# Editing a minibinder against a MaoC family dehydratase

The target, a MaoC family dehydratase from Alphaproteobacteria: MLVDQPAIDAYARITGDFNPIHLDPVFAATTPMHGIIAHGTMSLGLIWQMIARNLGTPAAAARMTVRFVSPVRPGDRIVAGGAEACDGRHSIWVKNQKDEFVIHGHLEVGGQAERRKAAT

The starting minibinder, 87 residues long: NDDDDDDVYAVEVTIEWNGRRGIVRLEVVLYYFSGRTVSLEKFYRVRRLEDAPLKIYRAIERFARENGLDGDFSDMFEAVRRRARRR

A model of the two together, with the target as the first chain:
């Protein structure tokens, strides 16, 4: 997905989050980010879409746990991904065009989530 | 130093879906360098996982703002970067 300023502006209207760090390049330049950044939850929406496409109707029980790793800026291209980890969980992420993590975490589906609860 | 110890170094989101019940549990945890945590827990009724309600995204952003993050986690990214440079 290309994250351009029109996409960020549309997301602001949808969420009602008009923080000038997303919308005003003059203000954003004065922040520690030194420029506009996208809303962090935009990237979370890509993970939802990936899970929905790959699972169809979600399993009876699923648990995802993710951390926000780095900001997204206008002009970035982001993509959701996932892979089975060696411990039986799925690794899930959003990465930018430089293959850097924006979001990183894990997804446990069905019996995996129940078994992990028992194992702890 | 006191400000650094009270900075957030991680924002962790857990979303737990139970398709049999149609309930989504949202948990957001703020991890501070001091070892302190602050968390939010909410439950939502949804029909499908891909229909994740706009309320979930708004709740994450509002909770972050209420705790001194700008809803975009910029303060956390900067705090983590500052501490990495000191090493």
């Amino acid at each position: 997905m290309l994250v351009d300023q029109p996409a960020i502006d549309a997301y602001a209207r949808i969420t009602g989050d008009f923080n000038p760090i997303h919308l005003d390049p003059v203000f954003a330049a004065t922040t520690p980010m030194h420029g506009i950044i996208a809303h962090g939850t935009m990237s979370l929406g890509l993970i939802w879409q990936m899970i929905a496409r790959n699972l169809g109707t979600p399993a009876a029980a699923a648990r995802m746990t993710v951390r926000f790793v780095s900001p997204v800026r206008p002009g970035d291209r982001i993509v959701a991904g996932g892979a089975e980890a060696c411990d039986g969980r799925h690794s899930i992420w959003v990465k930018n065009q430089k293959d850097e993590f924006v979001i990183h975490g894990h997804l446990e589906v069905g019996g995996q989530a129940e078994r992990r609860k028992a194992a702890t | 130093n006191d400000d650094d110890d009270d900075d957030v170094y991680a924002v962790e989101v857990t979303i737990e879906w139970n398709g049999r019940r149609g309930i989504v549990r949202l948990e957001v945890v703020l991890y501070y360098f001091s070892g302190r945590t602050v968390s939010l827990e909410k439950f939502y009724r949804v029909r499908r996982l891909e229909d994740a309600p706009l309320k979930i995204y708004r709740a994450i952003e509002r909770f972050a703002r209420e705790n001194g993050l700008d809803g975009d986690f910029s303060d956390m990214f900067e705090a983590v970067r500052r501490r990495a440079r000191r090493r």

The binder's first strand pairs with the target strand running from Ala62 to Phe68. Its first helix lies across target Asp17, Thr41 and Trp48, and its second meets target Met33 and Phe68 through Pro71.

All structures and changes in binding here are computed, not measured. Each design is compared with the parent sequence, the best one so far. Edited residues belong to the binder, and the partners they touch belong to the target.

## Design 1

Binder Glu16 touches target Arg63, and Leu49 touches Trp48 and Pro58. How would affinity compare with Glu16Asp and Leu49Met?

Prediction: Roughly unchanged, so the parent sequence stays. Asp16 forms a salt bridge with Arg63, while Met49 loses Pro58. Gains and losses may cancel.

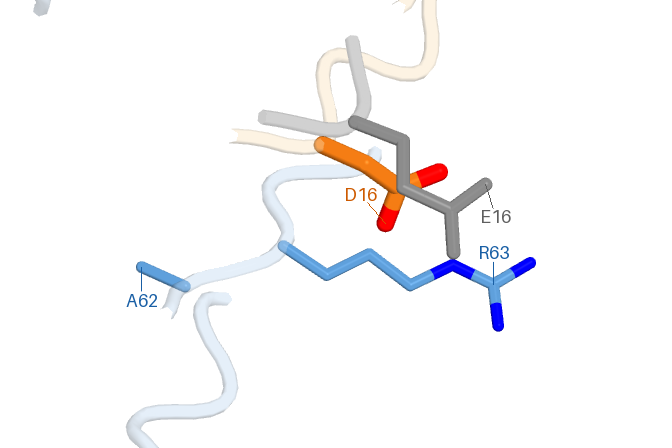
Glu16Asp beside target Ala62 and Arg63, with the old side chain gray, the new one orange and target residues blue. These views use one predicted model apiece and draw its polar contacts as dashes; a bond that most other predictions lack is treated as absent in the text.

## Design 2

Binder Arg58 hydrogen-bonds to target Thr15's backbone, and Gly71 grazes Gly40. True or false: Arg58Thr with Gly71Gln would boost affinity?

Prediction: False; affinity stays level, and neither edit is kept. Gln71 hydrogen-bonds to Asp17 and Asn19, perhaps offsetting the lost bond to Thr15.

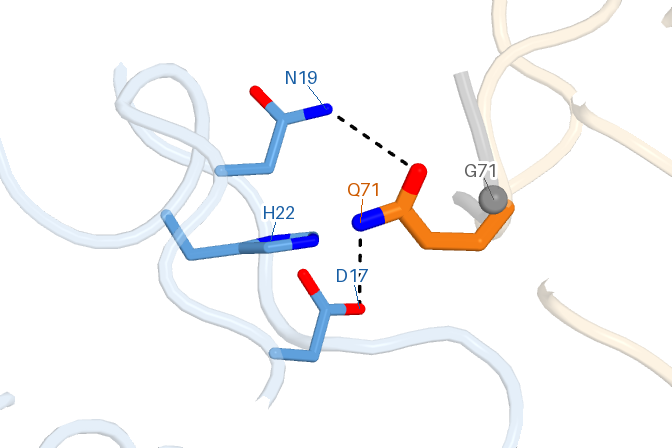
Gly71Gln beside target Asp17, Asn19 and His22.

## Design 3

In the binder's first helix, Pro53 has no consistent partner, while Glu61 hydrogen-bonds to target Thr41 near Asp17. Is binding better with Pro53Lys and Glu61Arg?

Prediction: Yes, better, and this becomes the parent sequence. Lys53 rests against Trp48. Arg61 forms a salt bridge with Asp17 and bonds to Gly16's backbone. Turning repulsion into attraction probably helps, though removing a helical proline may too.

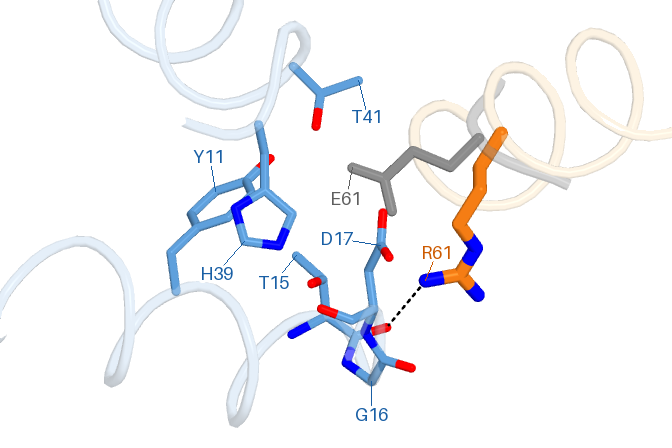
Glu61Arg beside target Gly16, Asp17 and Thr41.

## Design 4

Binder Glu12 touches target Thr65 and pairs with Arg67's charge, while Phe73 contacts Gly40 and Phe68. How would a version with Glu12Ala and Phe73Met compare?

Prediction: Lower affinity. Ala12 gives up the salt bridge, and Met73 retains only Phe68. Either loss could contribute.

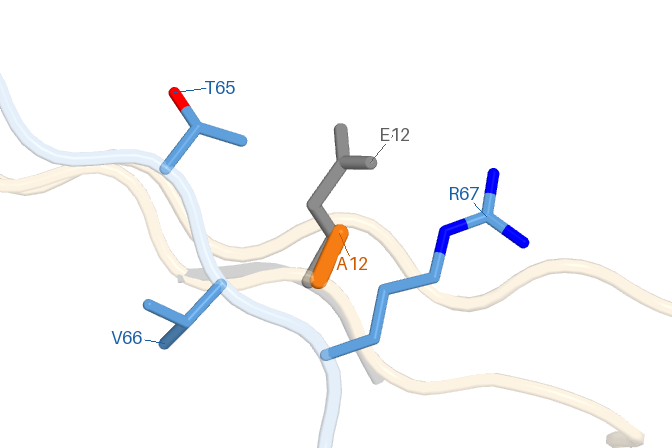
Glu12Ala beside target Thr65, Val66 and Arg67.

## Design 5

Binder Thr14 touches target Arg63 and hydrogen-bonds to Thr65, while Leu54 leans on Thr15. True or false: Thr14Ser with Leu54His would raise affinity?

Prediction: False; affinity falls. Ser14 keeps the hydrogen bond but loses Arg63, and His54 has no stable contact. Reduced nonpolar packing is a plausible cause.

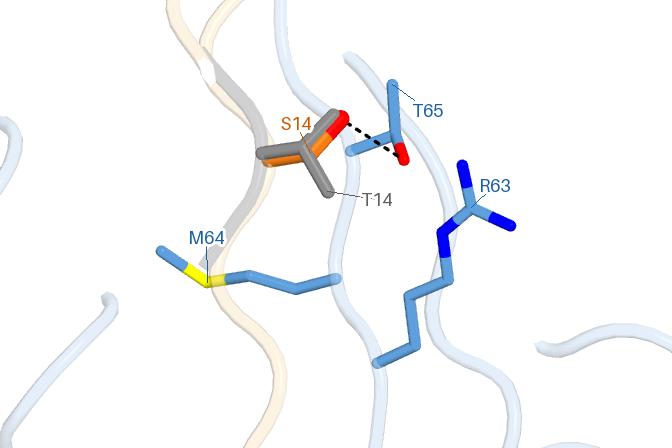
Thr14Ser beside target Arg63, Met64 and Thr65.

## Design 6

Binder Glu12 pairs with target Arg67, and Tyr57 lies against Tyr11, Thr41 and Leu44. Do Glu12Arg and Tyr57Leu improve binding?

Prediction: No, it worsens. Arg12 puts a positive charge beside Arg67, and Leu57 loses Tyr11. Repulsion is a likely cost, though the edits are not separated.

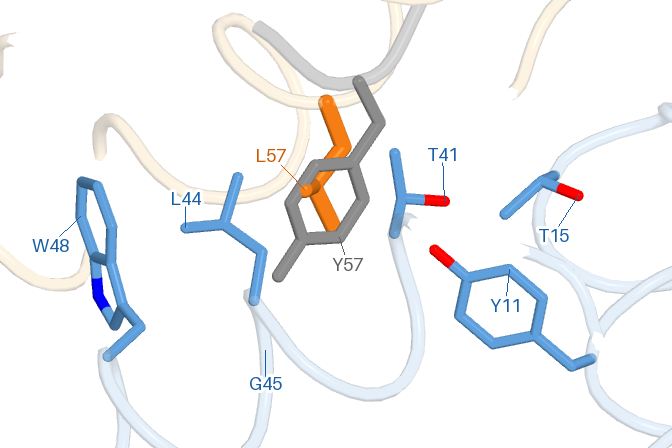
Tyr57Leu beside target Tyr11, Thr41 and Leu44.

## Design 7

Binder Val13 pairs backbones with target Val66 and touches Phe68, while Arg58 now only brushes Thr15. Imagine Val13Gln with Arg58Ser: how would affinity compare?

Prediction: Far lower. Gln13 keeps the backbone bond but loses Phe68, and Ser58 has no lasting contact. Binder Val11 also loses its backbone bond and packing with Phe68, suggesting that polar glutamine unsettles the strand pairing.

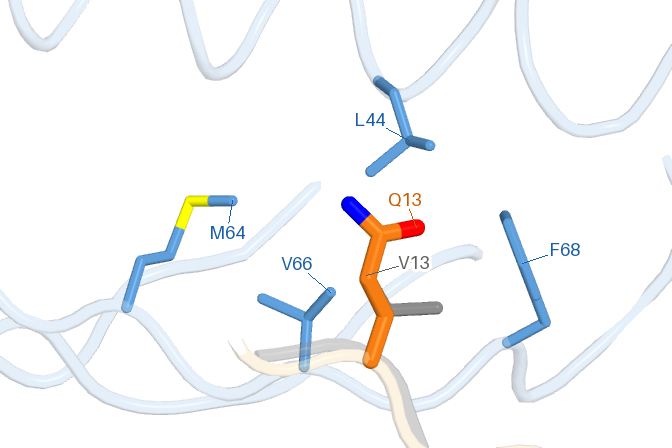
Val13Gln beside target Leu44, Met64, Val66 and Phe68.

## Design 8

Binder Glu12 and Arg61 form salt bridges with target Arg67 and Asp17, respectively. True or false: Glu12Phe with Arg61Trp would boost affinity?

Prediction: False; affinity goes down. Phe12 still touches Arg67, and Trp61 hydrogen-bonds to Asp17, but neutral rings apparently cannot replace the charge pairs.

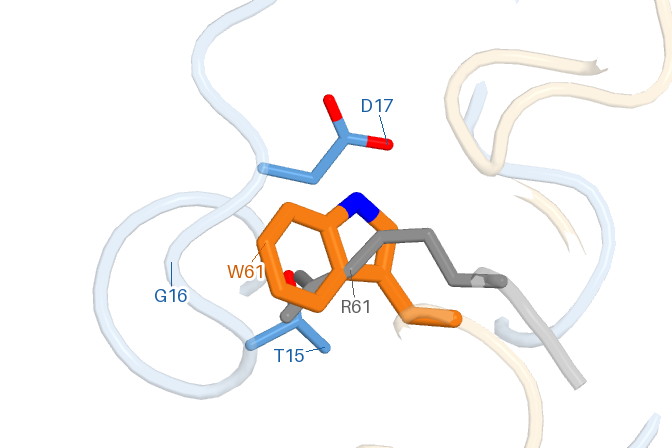
Arg61Trp beside target Thr15, Gly16 and Asp17.

## Design 9

Binder Ile56 touches target Trp48, and Tyr57 touches Tyr11, Thr41 and Leu44. Loop residue Gly71 skims Asn19, Ile21 and Ile37. Is binding better with Ile56Val, Tyr57Val and Gly71Leu?

Prediction: Yes, and all three edits join the parent sequence. Val56 keeps Trp48, Val57 keeps only Thr41, and Leu71 reaches Phe27. Binder Leu49 and Arg58 gain hydrogen bonds to target Trp48 and Ile14, respectively. The new hydrophobic contact or a resettled helix could explain the gain.

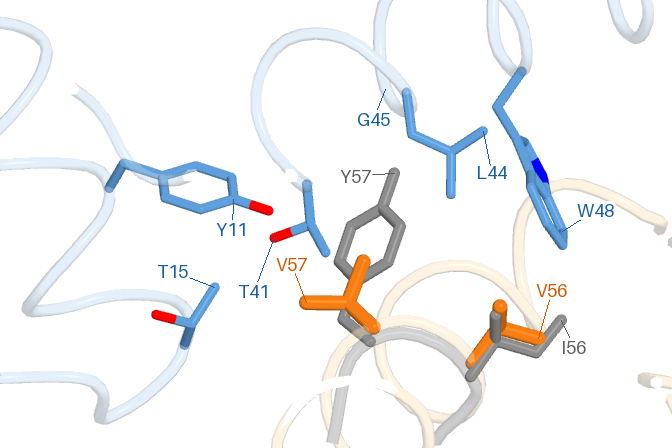
Tyr57Val and Ile56Val beside target Tyr11, Thr41, Leu44 and Trp48.

## Design 10

Binder Leu49 and Ala52 touch target Trp48, while Phe77 nestles against Met33 and Phe68 through Pro71. How would affinity compare with Leu49Phe, Ala52Leu and Phe77His?

Prediction: Far lower. Phe49 lacks leucine's backbone bond to Trp48, and Leu52 disengages. His77 bonds to the backbones of Val69 and Ser70 but loses Met33 and Phe68. These polar bonds seem a poor exchange for hydrophobic packing.

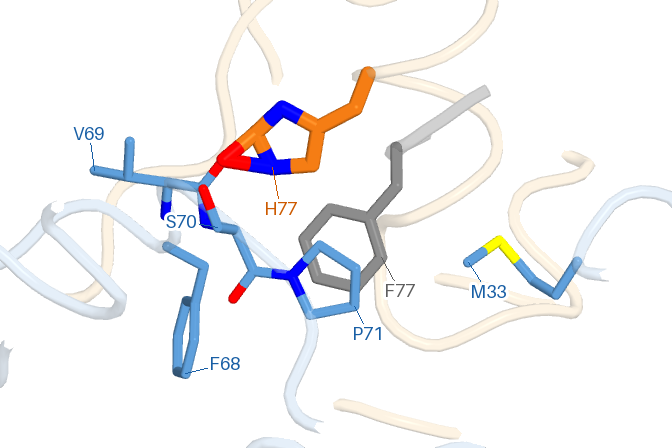
Phe77His beside target Met33 and Phe68 through Pro71.

## Design 11

Binder Arg61 pairs with target Asp17, while Asp72 touches His22 and His39 and bonds to Gly40's backbone. True or false: Arg61Tyr with Asp72Tyr would raise affinity?

Prediction: False; affinity drops. Tyr61 hardly reaches Asp17. Tyr72 hydrogen-bonds to it, which probably does not repay the lost salt bridge and Gly40 bond.

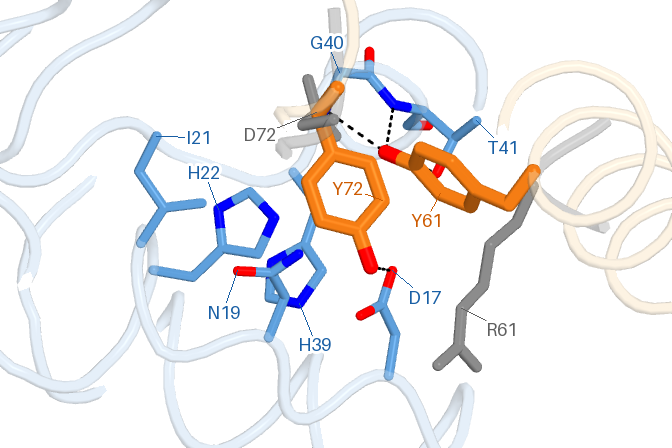
Asp72Tyr and Arg61Tyr beside target Asp17, His22 and Gly40.

## Design 12

Binder Thr14 hydrogen-bonds to target Thr65, and Arg61 engages Gly16 and Asp17. Do Thr14Leu and Arg61Ala improve binding?

Prediction: No, it weakens. Both new side chains make only glancing contact. Neither can hydrogen-bond, a likely handicap opposite these polar partners.

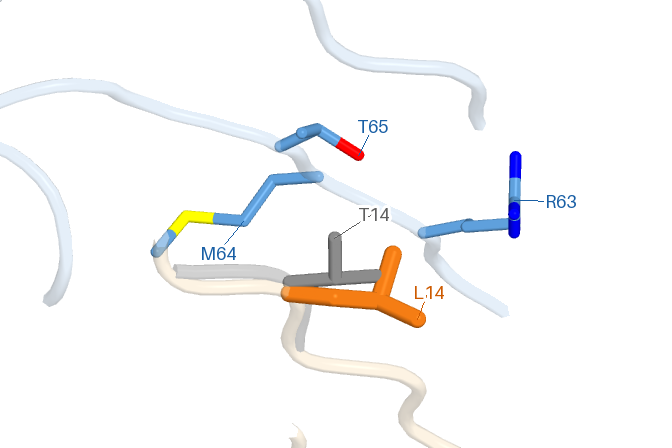
Thr14Leu beside target Arg63, Met64 and Thr65.

## Design 13

Binder Gly19 bonds to target Ala60 through the backbone, Val57 touches Thr41, and Glu78 touches Pro32. How would a version with Gly19Leu, Val57His and Glu78Leu compare?

Prediction: Lower affinity. Leu19 adds packing against Ala60, His57 hydrogen-bonds to Tyr11 and Thr41, and Leu78 reaches Met33. However, binder Phe77 loses Met33, and binder Glu16 loses a salt bridge with Arg63. These mixed changes offer no clear explanation.

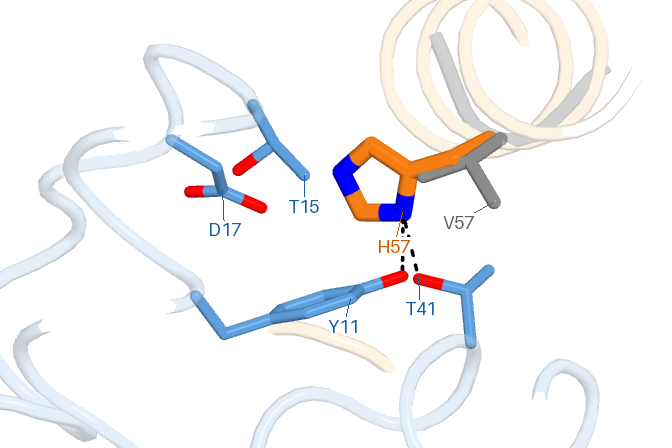
Val57His beside target Tyr11, Thr15 and Thr41.

## Design 14

Binder Arg61 pairs with target Asp17, and Asp72 contacts His22, His39 and Gly40. True or false: Arg61Met with Asp72Glu would boost affinity?

Prediction: False; affinity falls. Met61 touches only Thr41, while the longer Glu72 brings negative charge near Asp17. Trading attraction for repulsion probably hurts.

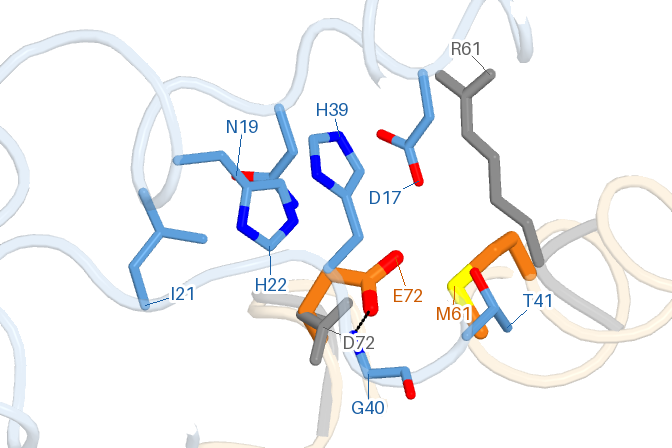
Asp72Glu and Arg61Met beside target Asp17, His22 and Thr41.

## Design 15

Binder Tyr9 grazes target Arg67, Lys53 touches Trp48, and Phe73 contacts Gly40 and Phe68. Is binding better with Tyr9Phe, Lys53Phe and Phe73Leu?

Prediction: No, worse. Phe9 stays peripheral and Phe53 adds Leu44 and Gly45, but Leu73 loses Gly40. Hydrogen bonds to target Thr15 and Asn19 also disappear, and these losses may outweigh the added packing.

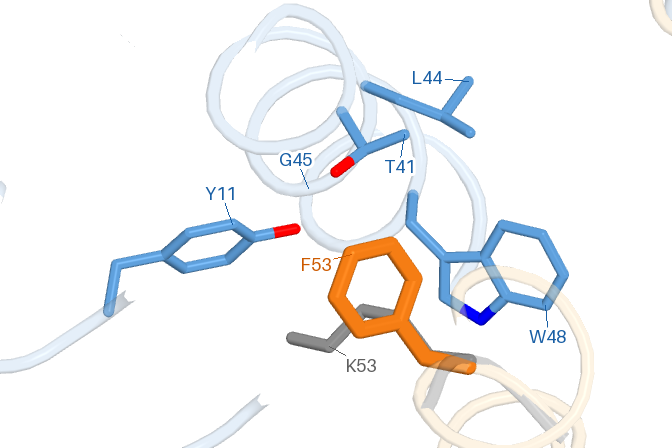
Lys53Phe beside target Leu44, Gly45 and Trp48.

## Design 16

Binder Ala10 touches target Arg67, and Phe73 spans Gly40 and Phe68. Imagine Ala10Val with Phe73His: how would affinity compare?

Prediction: Lower. Val10 keeps Arg67, but His73 loses both partners. Together with the methionine and leucine designs, this suggests that the site prefers a large nonpolar ring.

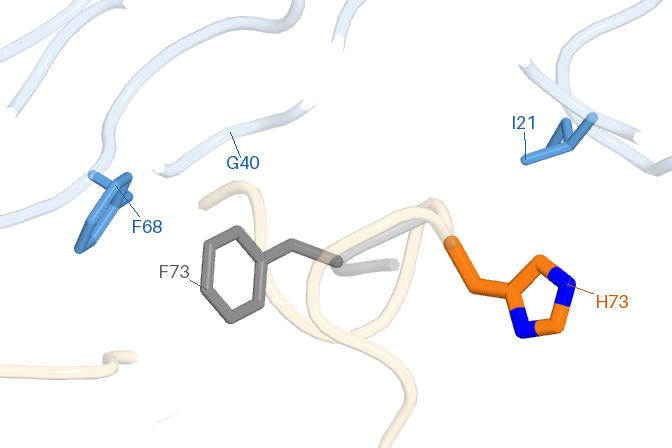
Phe73His beside target Ile21, Gly40 and Phe68.

## Design 17

Binder Arg61 engages target Gly16 and Asp17, and Glu78 rests on Pro32. True or false: Arg61Leu with Glu78Ala would raise affinity?

Prediction: False; affinity goes down. Ala78 keeps Pro32. Leu61 touches Asp17 and Thr41 without arginine's salt bridge or hydrogen bond, making it the likelier cause.

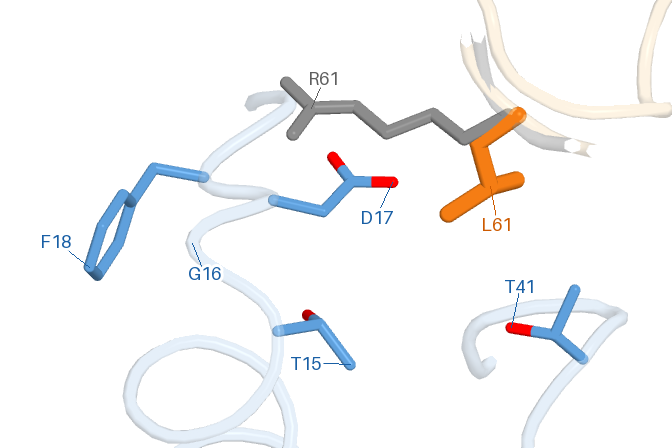
Arg61Leu beside target Gly16, Asp17 and Thr41.

## Design 18

Binder Leu49 touches the target's Trp48 and Ala52, and Met76 touches Phe68. Do Leu49Phe and Met76Ile improve binding?

Prediction: No, it worsens. Phe49 adds Ile51 and Leu55, but Ile76 loses Phe68, and binder Leu71 loses Phe27. Branched isoleucine may lack the reach of methionine.

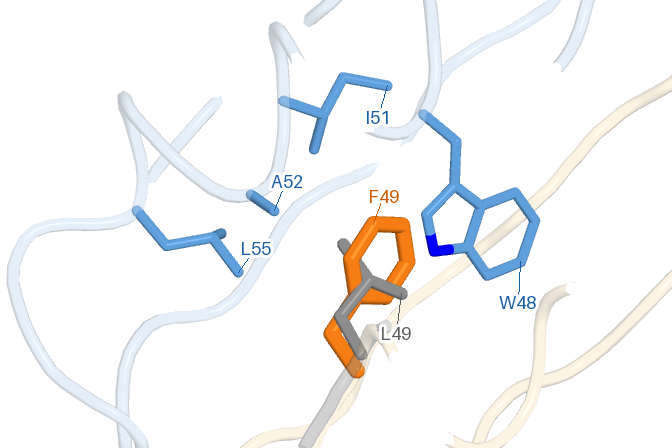
Leu49Phe beside target Trp48, Ile51, Ala52 and Leu55.

## What the predictions favor

Design 9 is the best overall, carrying Pro53Lys, Ile56Val, Tyr57Val, Glu61Arg and Gly71Leu. It is predicted to bind far better than the starting design, with a confidently modelled interface.

Its sequence: NDDDDDDVYAVEVTIEWNGRRGIVRLEVVLYYFSGRTVSLEKFYRVRRLEDAKLKVVRAIRRFARENGLDLDFSDMFEAVRRRARRR

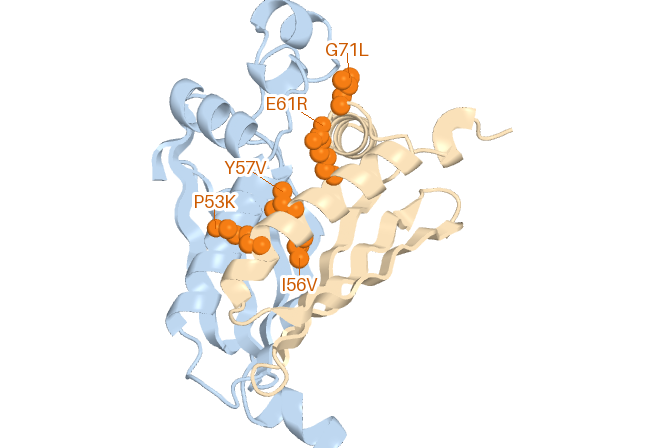
The final complex, with the target pale blue, the binder pale orange and side chains that differ from the start as orange spheres.

Because edits always come in groups, preferences at single positions are inferences. Along the binder's strand, the predictions favor intact backbone pairing, acidic Glu12 opposite target Arg67, nonpolar Val13 against Phe68, and Thr14 bonding to Thr65.

In the binder's first helix, they favor positive Arg61 beside target Asp17, compact Val57 at Thr41, and Leu49, Ala52, Lys53 and Val56 around target Trp48. Farther along, they favor binder Leu71 reaching target Phe27, short Asp72 bonding to Gly40, and hydrophobic Phe73, Met76 and Phe77 around target Phe68.

They disfavor negative charge near target Asp17, positive charge near target Arg67, neutral replacements in either salt bridge, and polar side chains against target Phe68. Extra contacts elsewhere generally fail to improve predicted binding when these interactions are given up.